# Side-chain substitutions in a minibinder against BTBD19

The surface of human BTB/POZ domain-containing protein 19 (BTBD19) considered here comprised a short strand, the loops flanking it and the exposed faces of several helices, with a mixture of nonpolar and charged side chains. An 81-residue minibinder was modelled against this target. Each design was made from, and compared with, the best one up to that point, termed the parent. All structures were predicted, and every outcome was computed from them rather than measured.

Target sequence: MEPLGLVVHGKAEPFSAALRSLVNNPRYSDVCFVVGQERQEVFAHRCLLACRCNFFQRLLGTEPGPGVPSPVVLSTVPTEAFLAVLEFLYTNSVKLYRHSVLEVLTAAVEYGLEELRELCLQFVVKVLDVDLVCEALQVAVTFGLGQLQERCVAFIEAHSQEALRTRGFLELSAAALLPLLRSDKLCVDEAELVRAARSWARVGAAVLERPVAEVAAPVVKELRLALLAPAELSALEEQNRQEPLIPVEQIVEAWKCHALRRGDEARGAPCRRRRGTLPREHHRFLDLSFK

Starting binder sequence: SKIVFIRIWAWFHSPERIIRYAWEDAREYAEEGYEVWIFIYGGTEEELRRIFEALKELLEKAGLKVRIEIKDGTIWIEARE

This is the structural model for those sequences.
């Protein structure tokens, strides 16, 4: 018979606390990072980084260089987020905060830390609110995080008017805005959505140094102008003359919907109501729902 | 060895600013002996292609050893002296 062996365990918290004491500690450190736009020095330990993270294993190699340690510059990650990554690598645990979790998530994606990424995703979902959701959506679209994207879109659908008024909404990329504009579940009227799109395009125009119409071009076809009343379309035409946003052809198609009274053959997204669409008299000709 | 990582969010800058930021940072750090890794995320396919071509030309013209790729909406640059 082979002898029996038993795996025994010491207390986890004292072990974790000892390793946590080495985070950003120059004692025994053999690598220095220069982190963020403030270029803050962060001391670290190659053995812990390399054994816990393939990204750092490849970056740092297996042996220290000769003489004076060479700094590694991480110019765009905030120091707080980088320290959270180190804490996770050293102790297999980390305290996450609402104000920094999206940067920790970004770093986890970039460094290939799948477990930390999943923990951050779970935390973001738990703390999601009106003021965070658009930034979270942008991160989700940027990195192809489909489950987070779906949760952000659903949250915005449920809180549409508040979400559209946030700074985070104005800072969305066109790619992140498209899933919102395609949604039938938005609880906002189309007239308000057009105004939100114009505000969004103005911010993008300033940032990208492009005309408003050029910034809006990727998304404006998702606006459902046929849902607007004639007076609203007329006002939109005047606004469009002063500050072009929407191609004239799209406005013409909306007028054609009115003129042709498309109640019995209307199809496609441009005519379909959203959850928040306020009623207008002409909608009786657009609604072909036979359910 | 010395390495620097730089992240640029394409949707927050004009293509002209992205080209300038990436070029200036790559050149400055490479002159200090760094291997430079730049990741540019987002942007339209047309914008990324424009940025890609401009940066490839500028970095190679400066005499840097460059590897540059575009995939999945991301431009990846490795540059060194």
């Amino acid at each position: 018979m082979e002898p029996l062996g038993l795996v025994v365990h010491g207390k986890a918290e004292p072990f974790s606390a000892a390793l946590r004491s080495l985070v950003n500690n120059p004692r025994y450190s053999d690598v220095c990072f220069v982190v963020g736009q403030e270029r803050q020095e962060v001391f670290a330990h190659r053995c812990l980084l390399a054994c816990r993270c393939n990204f750092f294993q490849r970056l740092l190699g297996t042996e220290p260089g000769p003489g004076v340690p060479s700094p590694v510059v991480l110019s765009t990650v905030p120091t707080e987020a980088f320290l959270a990554v180190l804490e996770f690598l050293y102790t297999n645990s980390v305290k996450l905060y609402r104000h920094s979790v999206l940067e920790v998530l970004t770093a986890a994606v970039e460094y290939g830390l799948e477990e930390l990424r999943e923990l951050c995703l779970q935390f973001v979902v738990k703390v999601l609110d009106v003021d965070l959701v658009c930034e979270a959506l942008q991160v989700a679209v940027t990195f192809g995080l489909g489950q987070l994207q779906e949760r952000c879109v659903a949250f915005i659908e449920a809180h549409s008017q508040e979400a559209l008024r946030t700074r985070g909404f104005l800072e969305l990329s066109a790619a992140a805005l498209l899933p919102l504009l395609r949604s039938d579940k938005l609880c906002v009227d189309e007239a308000e959505l057009v105004r939100a799109a114009r505000s969004w395009a103005r911010v993008g125009a300033a940032v990208l140094e492009r005309p408003v119409a050029e910034v809006a071009a990727p998304v404006v076809k998702e606006l459902r102008l046929a849902l607007l009343a004639p007076a609203e379309l007329s006002a939109l035409e005047e606004q469009n003359r002063q500050e072009p946003l929407i191609p004239v052809e799209q406005i013409v198609e909306a007028w054609k919907c009115h003129a042709l009274r498309r109640g019995d053959e209307a199809r496609g997204a441009p005519c379909r109501r959203r959850r928040g669409t306020l009623p207008r008299e002409h909608h009786r000709f657009l609604d072909l729902s036979f359910k | 060895s010395k390495i620097v990582f730089i992240r640029i969010w394409a949707w927050f800058h004009s293509p002209e600013r992205i080209i300038r930021y990436a070029w200036e940072d790559a050149r400055e750090y490479a002159e200090e002996g760094y291997e430079v890794w730049i990741f540019i995320y987002g942007g339209t396919e047309e914008e990324l292609r424009r940025i890609f071509e401009a940066l490839k030309e500028l970095l190679e013209k400066a005499g840097l050893k460059v590897r540059i790729e575009i995939k999945d909406g991301t431009i990846w640059i490795e540059a060194r002296e």

## 1. Positions 3, 13 and 15

The first design changed the binder's I to V at position 3, H to I at position 13 and P to Y at position 15, and it underperformed the starting sequence in silico. The sites lay in the first strand, the following loop and the first helix, respectively. Neither sequence could be placed reliably on the target, so contacts offered no explanation. The starting design remained the parent.

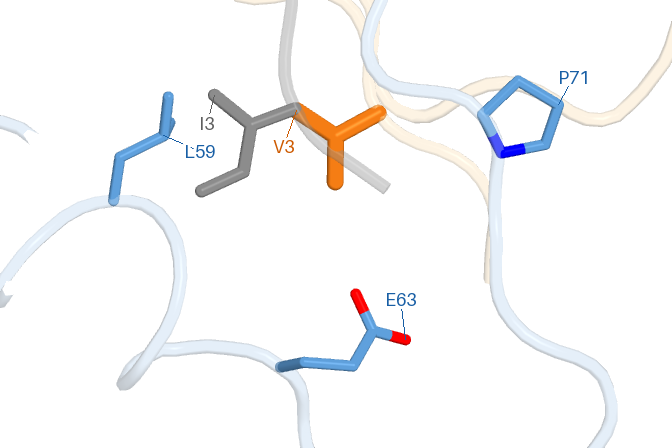
I to V at binder position 3, with the old side chain in gray, the new one in orange and target L59, E63 and P71 in blue. Dashes in these pictures mark polar contacts in a single prediction; only those that persist from model to model count as bonds in the text.

## 2. Positions 12, 25 and 39

Together, F to M at position 12, D to E at position 25 and F to M at position 39 had a large positive predicted effect. Unlike its parent, this design adopted a well-defined position on the target. Binder M12, in the loop, only grazed target V207 and L208, while E25 in the first helix and M39 in the second strand made no persistent contact. These sparse contacts did not explain the gain, and no single substitution could be credited. Design 2 became the parent.

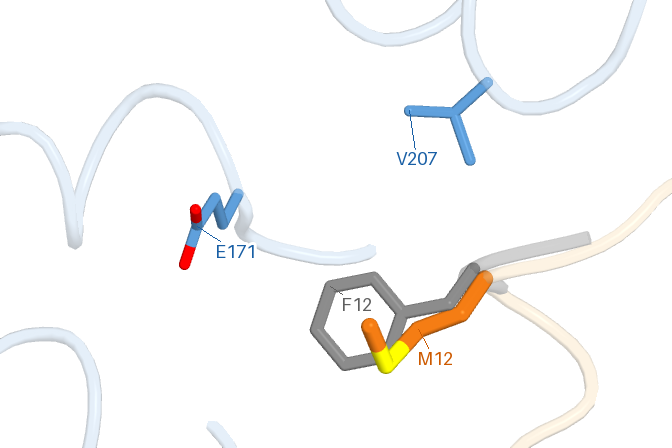
F to M at binder position 12, shown with target E171 and V207.

## 3. Positions 7 and 13

Substituting R to I at position 7 and H to V at position 13 was strongly disfavored by the calculation. In the parent, R7 of the first strand formed salt bridges with target E103 and E110, rested against target T76 and hydrogen-bonded to its backbone. Binder H13 merely brushed target V207 and L208. The variant no longer had a reliable binding position and was discarded. Loss of the positive charge beside the glutamates was the likelier cause, although this design did not separate the two substitutions.

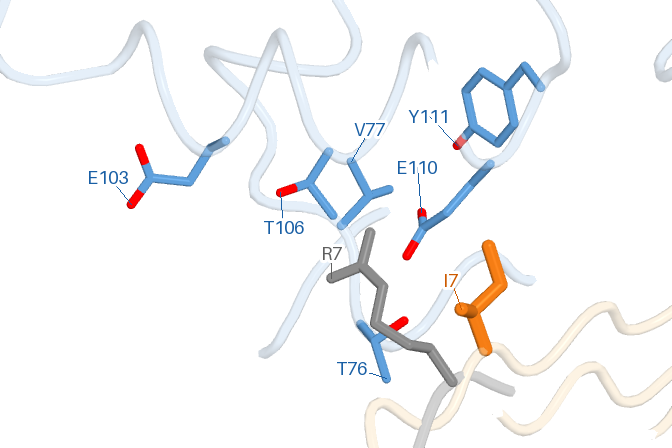
R to I at binder position 7, shown with target T76, V77, E103, T106, E110 and Y111.

## 4. Positions 10, 12 and 39

A design with A to L at position 10, M to R at position 12 and M to F at position 39 performed about as well as the parent in silico. Binder positions 10 and 39 lacked persistent target contacts before and after, and R12 skimmed target V207 and L208 as methionine had. This suggested that the loop's light contact was tolerant of charge. The substitutions were not kept.

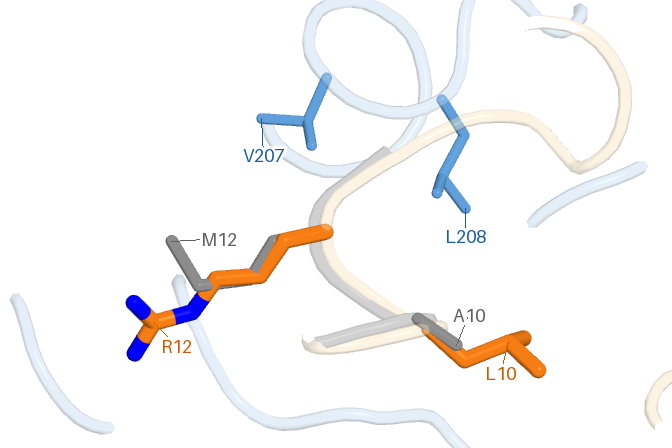
M to R at binder position 12 and A to L at position 10, with target V207 and L208.

## 5. Positions 12, 13 and 39

The predicted effect of M to R at position 12, H to Y at position 13 and M to L at position 39 was neutral. Binder R12 and Y13 stayed at the fringe of the interface, and L39 did not engage the target. Elsewhere, binder R7 gained a hydrogen bond to target T76, and binder Y41 and W76 met target T142 and R58, respectively. Binder F5 lost a backbone hydrogen bond to target S75, and binder W11 left target T142. These shifts may have cancelled out, and design 2 remained the parent.

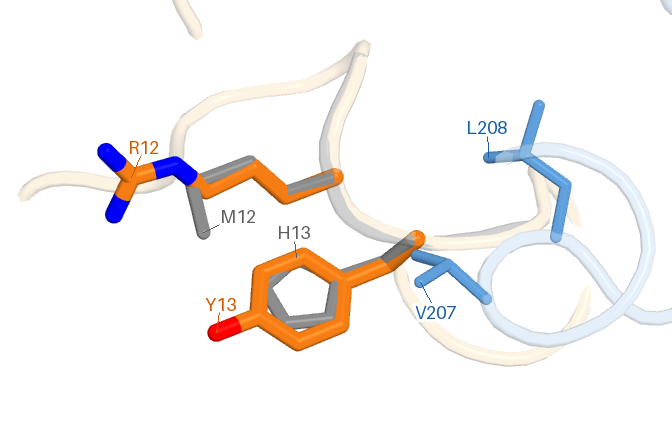
M to R at binder position 12 and H to Y at position 13, with target V207 and L208.

## 6. Positions 12 and 39

Pairing M to R at position 12 with M to W at position 39 gave a design that outperformed the parent in silico. Where methionine had made no lasting contact, binder W39 lay against target F55 and E110, while R12 only grazed target V207. Binder Y41 gained packing with target T142, and binder F5 lost it with target F55. The reach of the large indole ring plausibly helped, since R12 had already appeared in two neutral designs, but tryptophan was not tested alone. Both substitutions were carried forward.

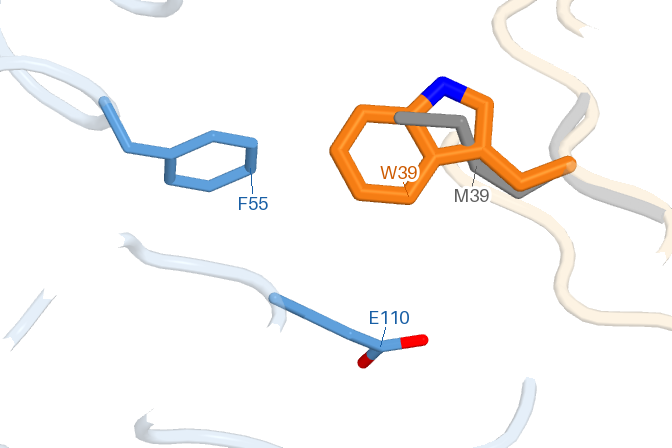
M to W at binder position 39, shown with target F55 and E110.

## 7. Positions 39, 41 and 44

Changing W to F at position 39, Y to F at position 41 and T to D at position 44 had a large negative predicted effect. Binder Y41, in the second strand, had hydrogen-bonded to target E110 and packed against target E110, T142 and F143. Phenylalanine, lacking the hydroxyl, lost the hydrogen bond and the T142 contact. Binder F39 still reached target E110 but not F55, and loop position 44 stayed off the interface. The missing hydrogen bond was a plausible contributor, though it was not isolated. Design 6 remained the parent.

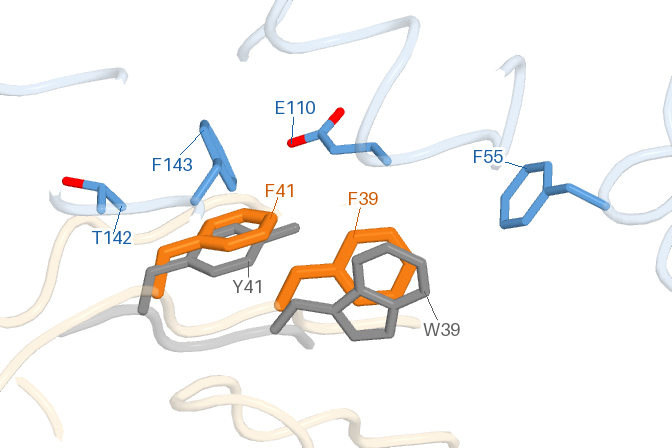
Y to F at binder position 41 and W to F at position 39, with target F55, E110, T142 and F143.

## 8. Positions 13, 39 and 50

With H to F at position 13, W to F at position 39 and R to E at position 50, the design slightly underperformed in silico. In the binder's second helix, E50 replaced a like-charge approach to target R210 with a salt bridge, and F13 in the loop remained peripheral. However, binder F39 lost the tryptophan's contacts with target F55 and E110, and binder W37 separated from target R58. The lost packing may have outweighed the improved charge pairing, and the parent was retained.

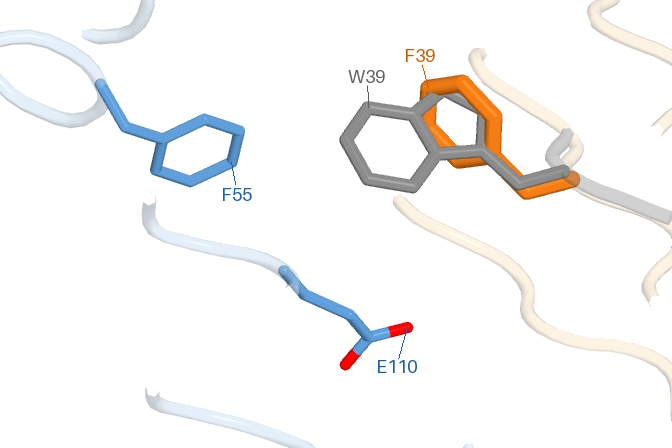
W to F at binder position 39, shown with target F55 and E110.

## 9. Positions 1, 3, 21, 39 and 50

This design combined S to D at position 1, I to F at position 3, Y to F at position 21, W to R at position 39 and R to E at position 50, and the calculation rated it level with the parent. Binder D1 formed a salt bridge with target R46 and a hydrogen bond with target S70, and binder E50 paired with target R210. Binder R39 exchanged the tryptophan's packing for a hydrogen bond to the backbone of target E110.

Binder F3 still leaned on target L59 and kept the backbone pairing with target V73, but lost that with P71. Position 21 made no lasting contact. The added salt bridges thus brought no net predicted benefit in this combination, which was not adopted.

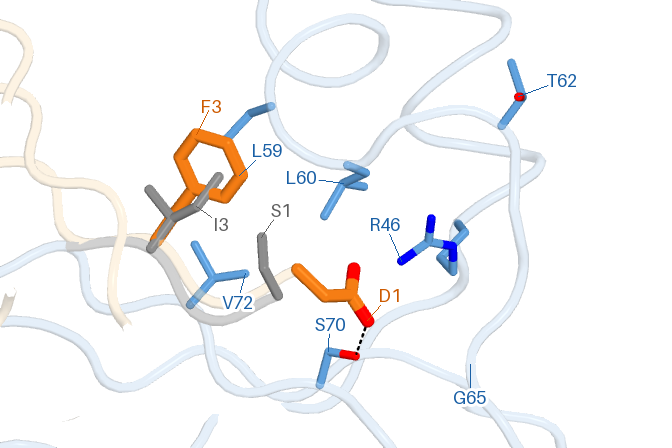
I to F at binder position 3 and S to D at position 1, with target residues including R46, L59, S70 and V72.

## 10. Positions 21, 25, 39 and 76

The substitutions Y to W at position 21, E to M at position 25, W to R at position 39 and W to Y at position 76 were slightly favored by the calculation. Binder R39 again hydrogen-bonded to the backbone of target E110, whereas W21 and M25 in the first helix and Y76 in the fourth strand had no persistent target contact. Binder I3 and F5 gained packing against target V72 and F55, respectively, and binder S14 lost contact with target L208. Removing the bulky W39 may have made room for F5, but the small gain could not be assigned to one substitution. Design 10 became the parent.

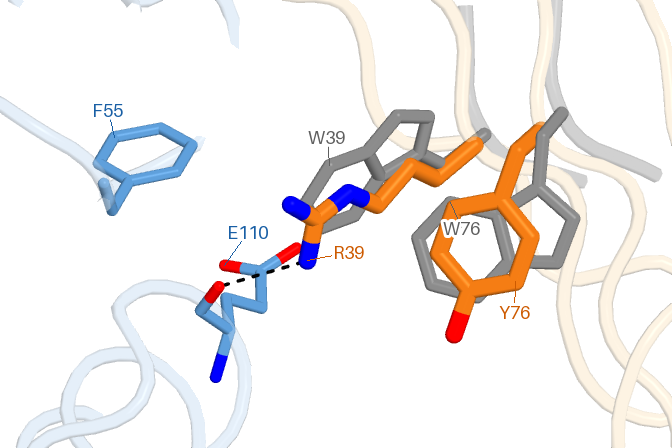
W to R at binder position 39 and W to Y at position 76, with target F55 and E110.

## 11. Position 12

On its own, R to K at position 12 left the prediction essentially unchanged. Lysine kept both the positive charge and the glancing contact with target V207 and L208, consistent with a permissive loop site. Binder Y34 and Y41 lost packing with target V73 and T142, respectively, while binder R50 moved away from the like-charged target R210. Arginine was retained.

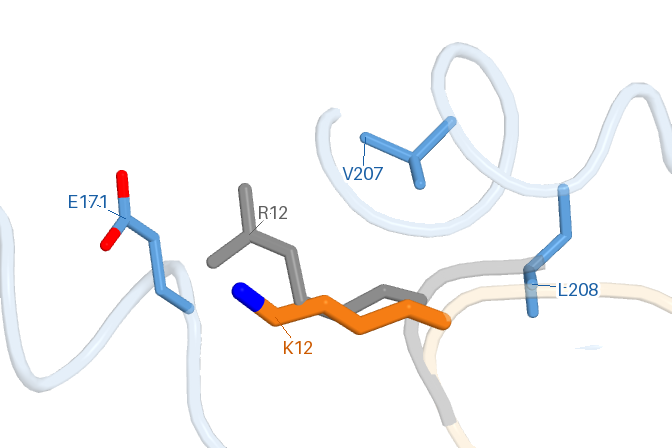
R to K at binder position 12, shown with target E171, V207 and L208.

## 12. Position 67

The charge reversal R to E at position 67 was neither favored nor disfavored. Binder R67, in the third strand, had sat near target R58, and glutamate removed that potential repulsion without forming a stable contact. The salt bridge between binder E16 and target R210 disappeared, as did packing between binder I3 and target V72, possibly offsetting any benefit. The parent was unchanged.

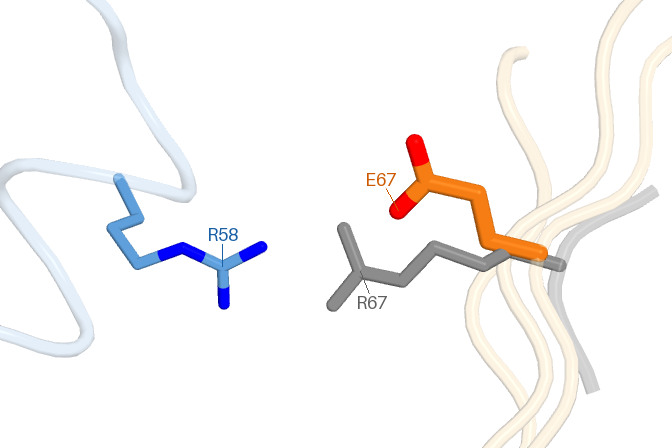
R to E at binder position 67, shown with target R58.

## 13. Position 2

A design carrying K to E at position 2 roughly matched the parent in silico. At the start of the first strand, lysine had rested on target P71, whereas glutamate contacted target S70 and V72 and formed a salt bridge with target R46. Binder S1 and S14 also gained hydrogen bonds, but binder I3, W9 and E16 lost their contacts with target V72, T142 and R210, respectively. The interface appeared to trade one set of interactions for another, and the substitution was not kept.

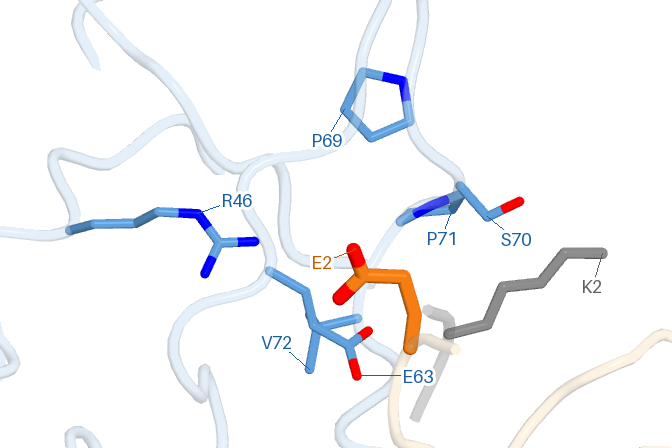
K to E at binder position 2, shown with target R46, E63, P69, S70, P71 and V72.

## 14. Positions 12, 44 and 47

Introducing R to K at position 12, T to S at position 44 and E to M at position 47 had no appreciable predicted effect. Binder K12 only brushed target V207, and positions 44 and 47, in a loop and the second helix, remained without stable contacts. Binder R7 gained backbone-mediated hydrogen bonds with target T76, but the substituted side chains themselves seemed too peripheral to matter. Design 10 remained the parent.

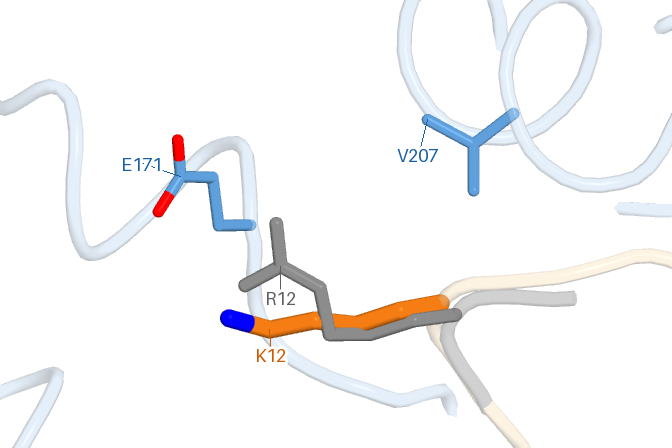
R to K at binder position 12, shown with target E171 and V207.

## 15. Position 7

The single substitution R to I at position 7 underperformed the parent by a wide margin in silico. Isoleucine packed against target T76 and E110 and made a backbone hydrogen bond to T76, but it could not replace the salt bridges to target E103 and E110. This design isolated a substitution first seen in design 3, supporting the inference that the acidic patch needed a positive partner. It was rejected.

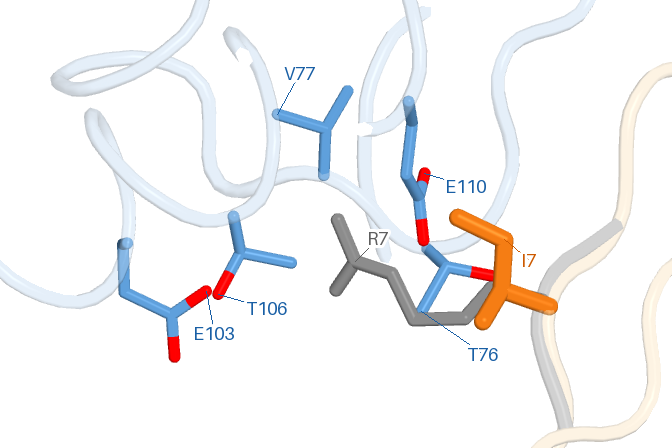
R to I at binder position 7, shown with target T76, V77, E103, T106 and E110.

## The resulting binder and the target's preferences

Design 10 was the best overall and far outperformed the starting design in silico, with a confidently predicted interface. Its net substitutions were F to R at position 12, Y to W at position 21, D to M at position 25, F to R at position 39 and W to Y at position 76.

Final binder sequence: SKIVFIRIWAWRHSPERIIRWAWEMAREYAEEGYEVWIRIYGGTEEELRRIFEALKELLEKAGLKVRIEIKDGTIYIEARE

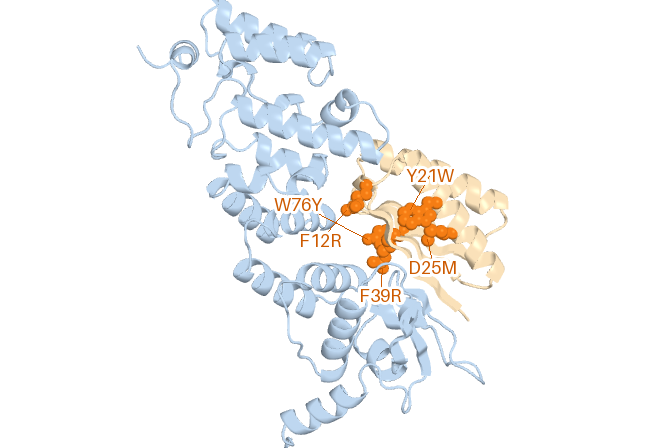
The whole final complex, with the target in pale blue, the binder in pale orange and side chains that differ from the start as orange spheres.

The predictions favored a binder whose first strand paired with the target backbone at V73 and S75. Nonpolar side chains at binder positions 3 and 5 covered target F55, L59, V72 and L74. Tryptophans at binder positions 9 and 11 packed around target T142, and another at position 37 covered target F55, R58 and L59, although none of these three was varied.

The clearest preference was for arginine at binder position 7, facing target E103 and E110. Tyrosine at position 41, hydrogen-bonded to target E110, also appeared valuable, on less direct evidence. At position 39, the best designs carried tryptophan or arginine, both long enough to reach target E110.

The calculations argued against replacing binder R7 with a nonpolar residue and against placing phenylalanine at both positions 39 and 41. Binder position 12 tolerated methionine, arginine or lysine, and designs that added peripheral salt bridges to target R46 or R210 showed no net gain in predicted binding.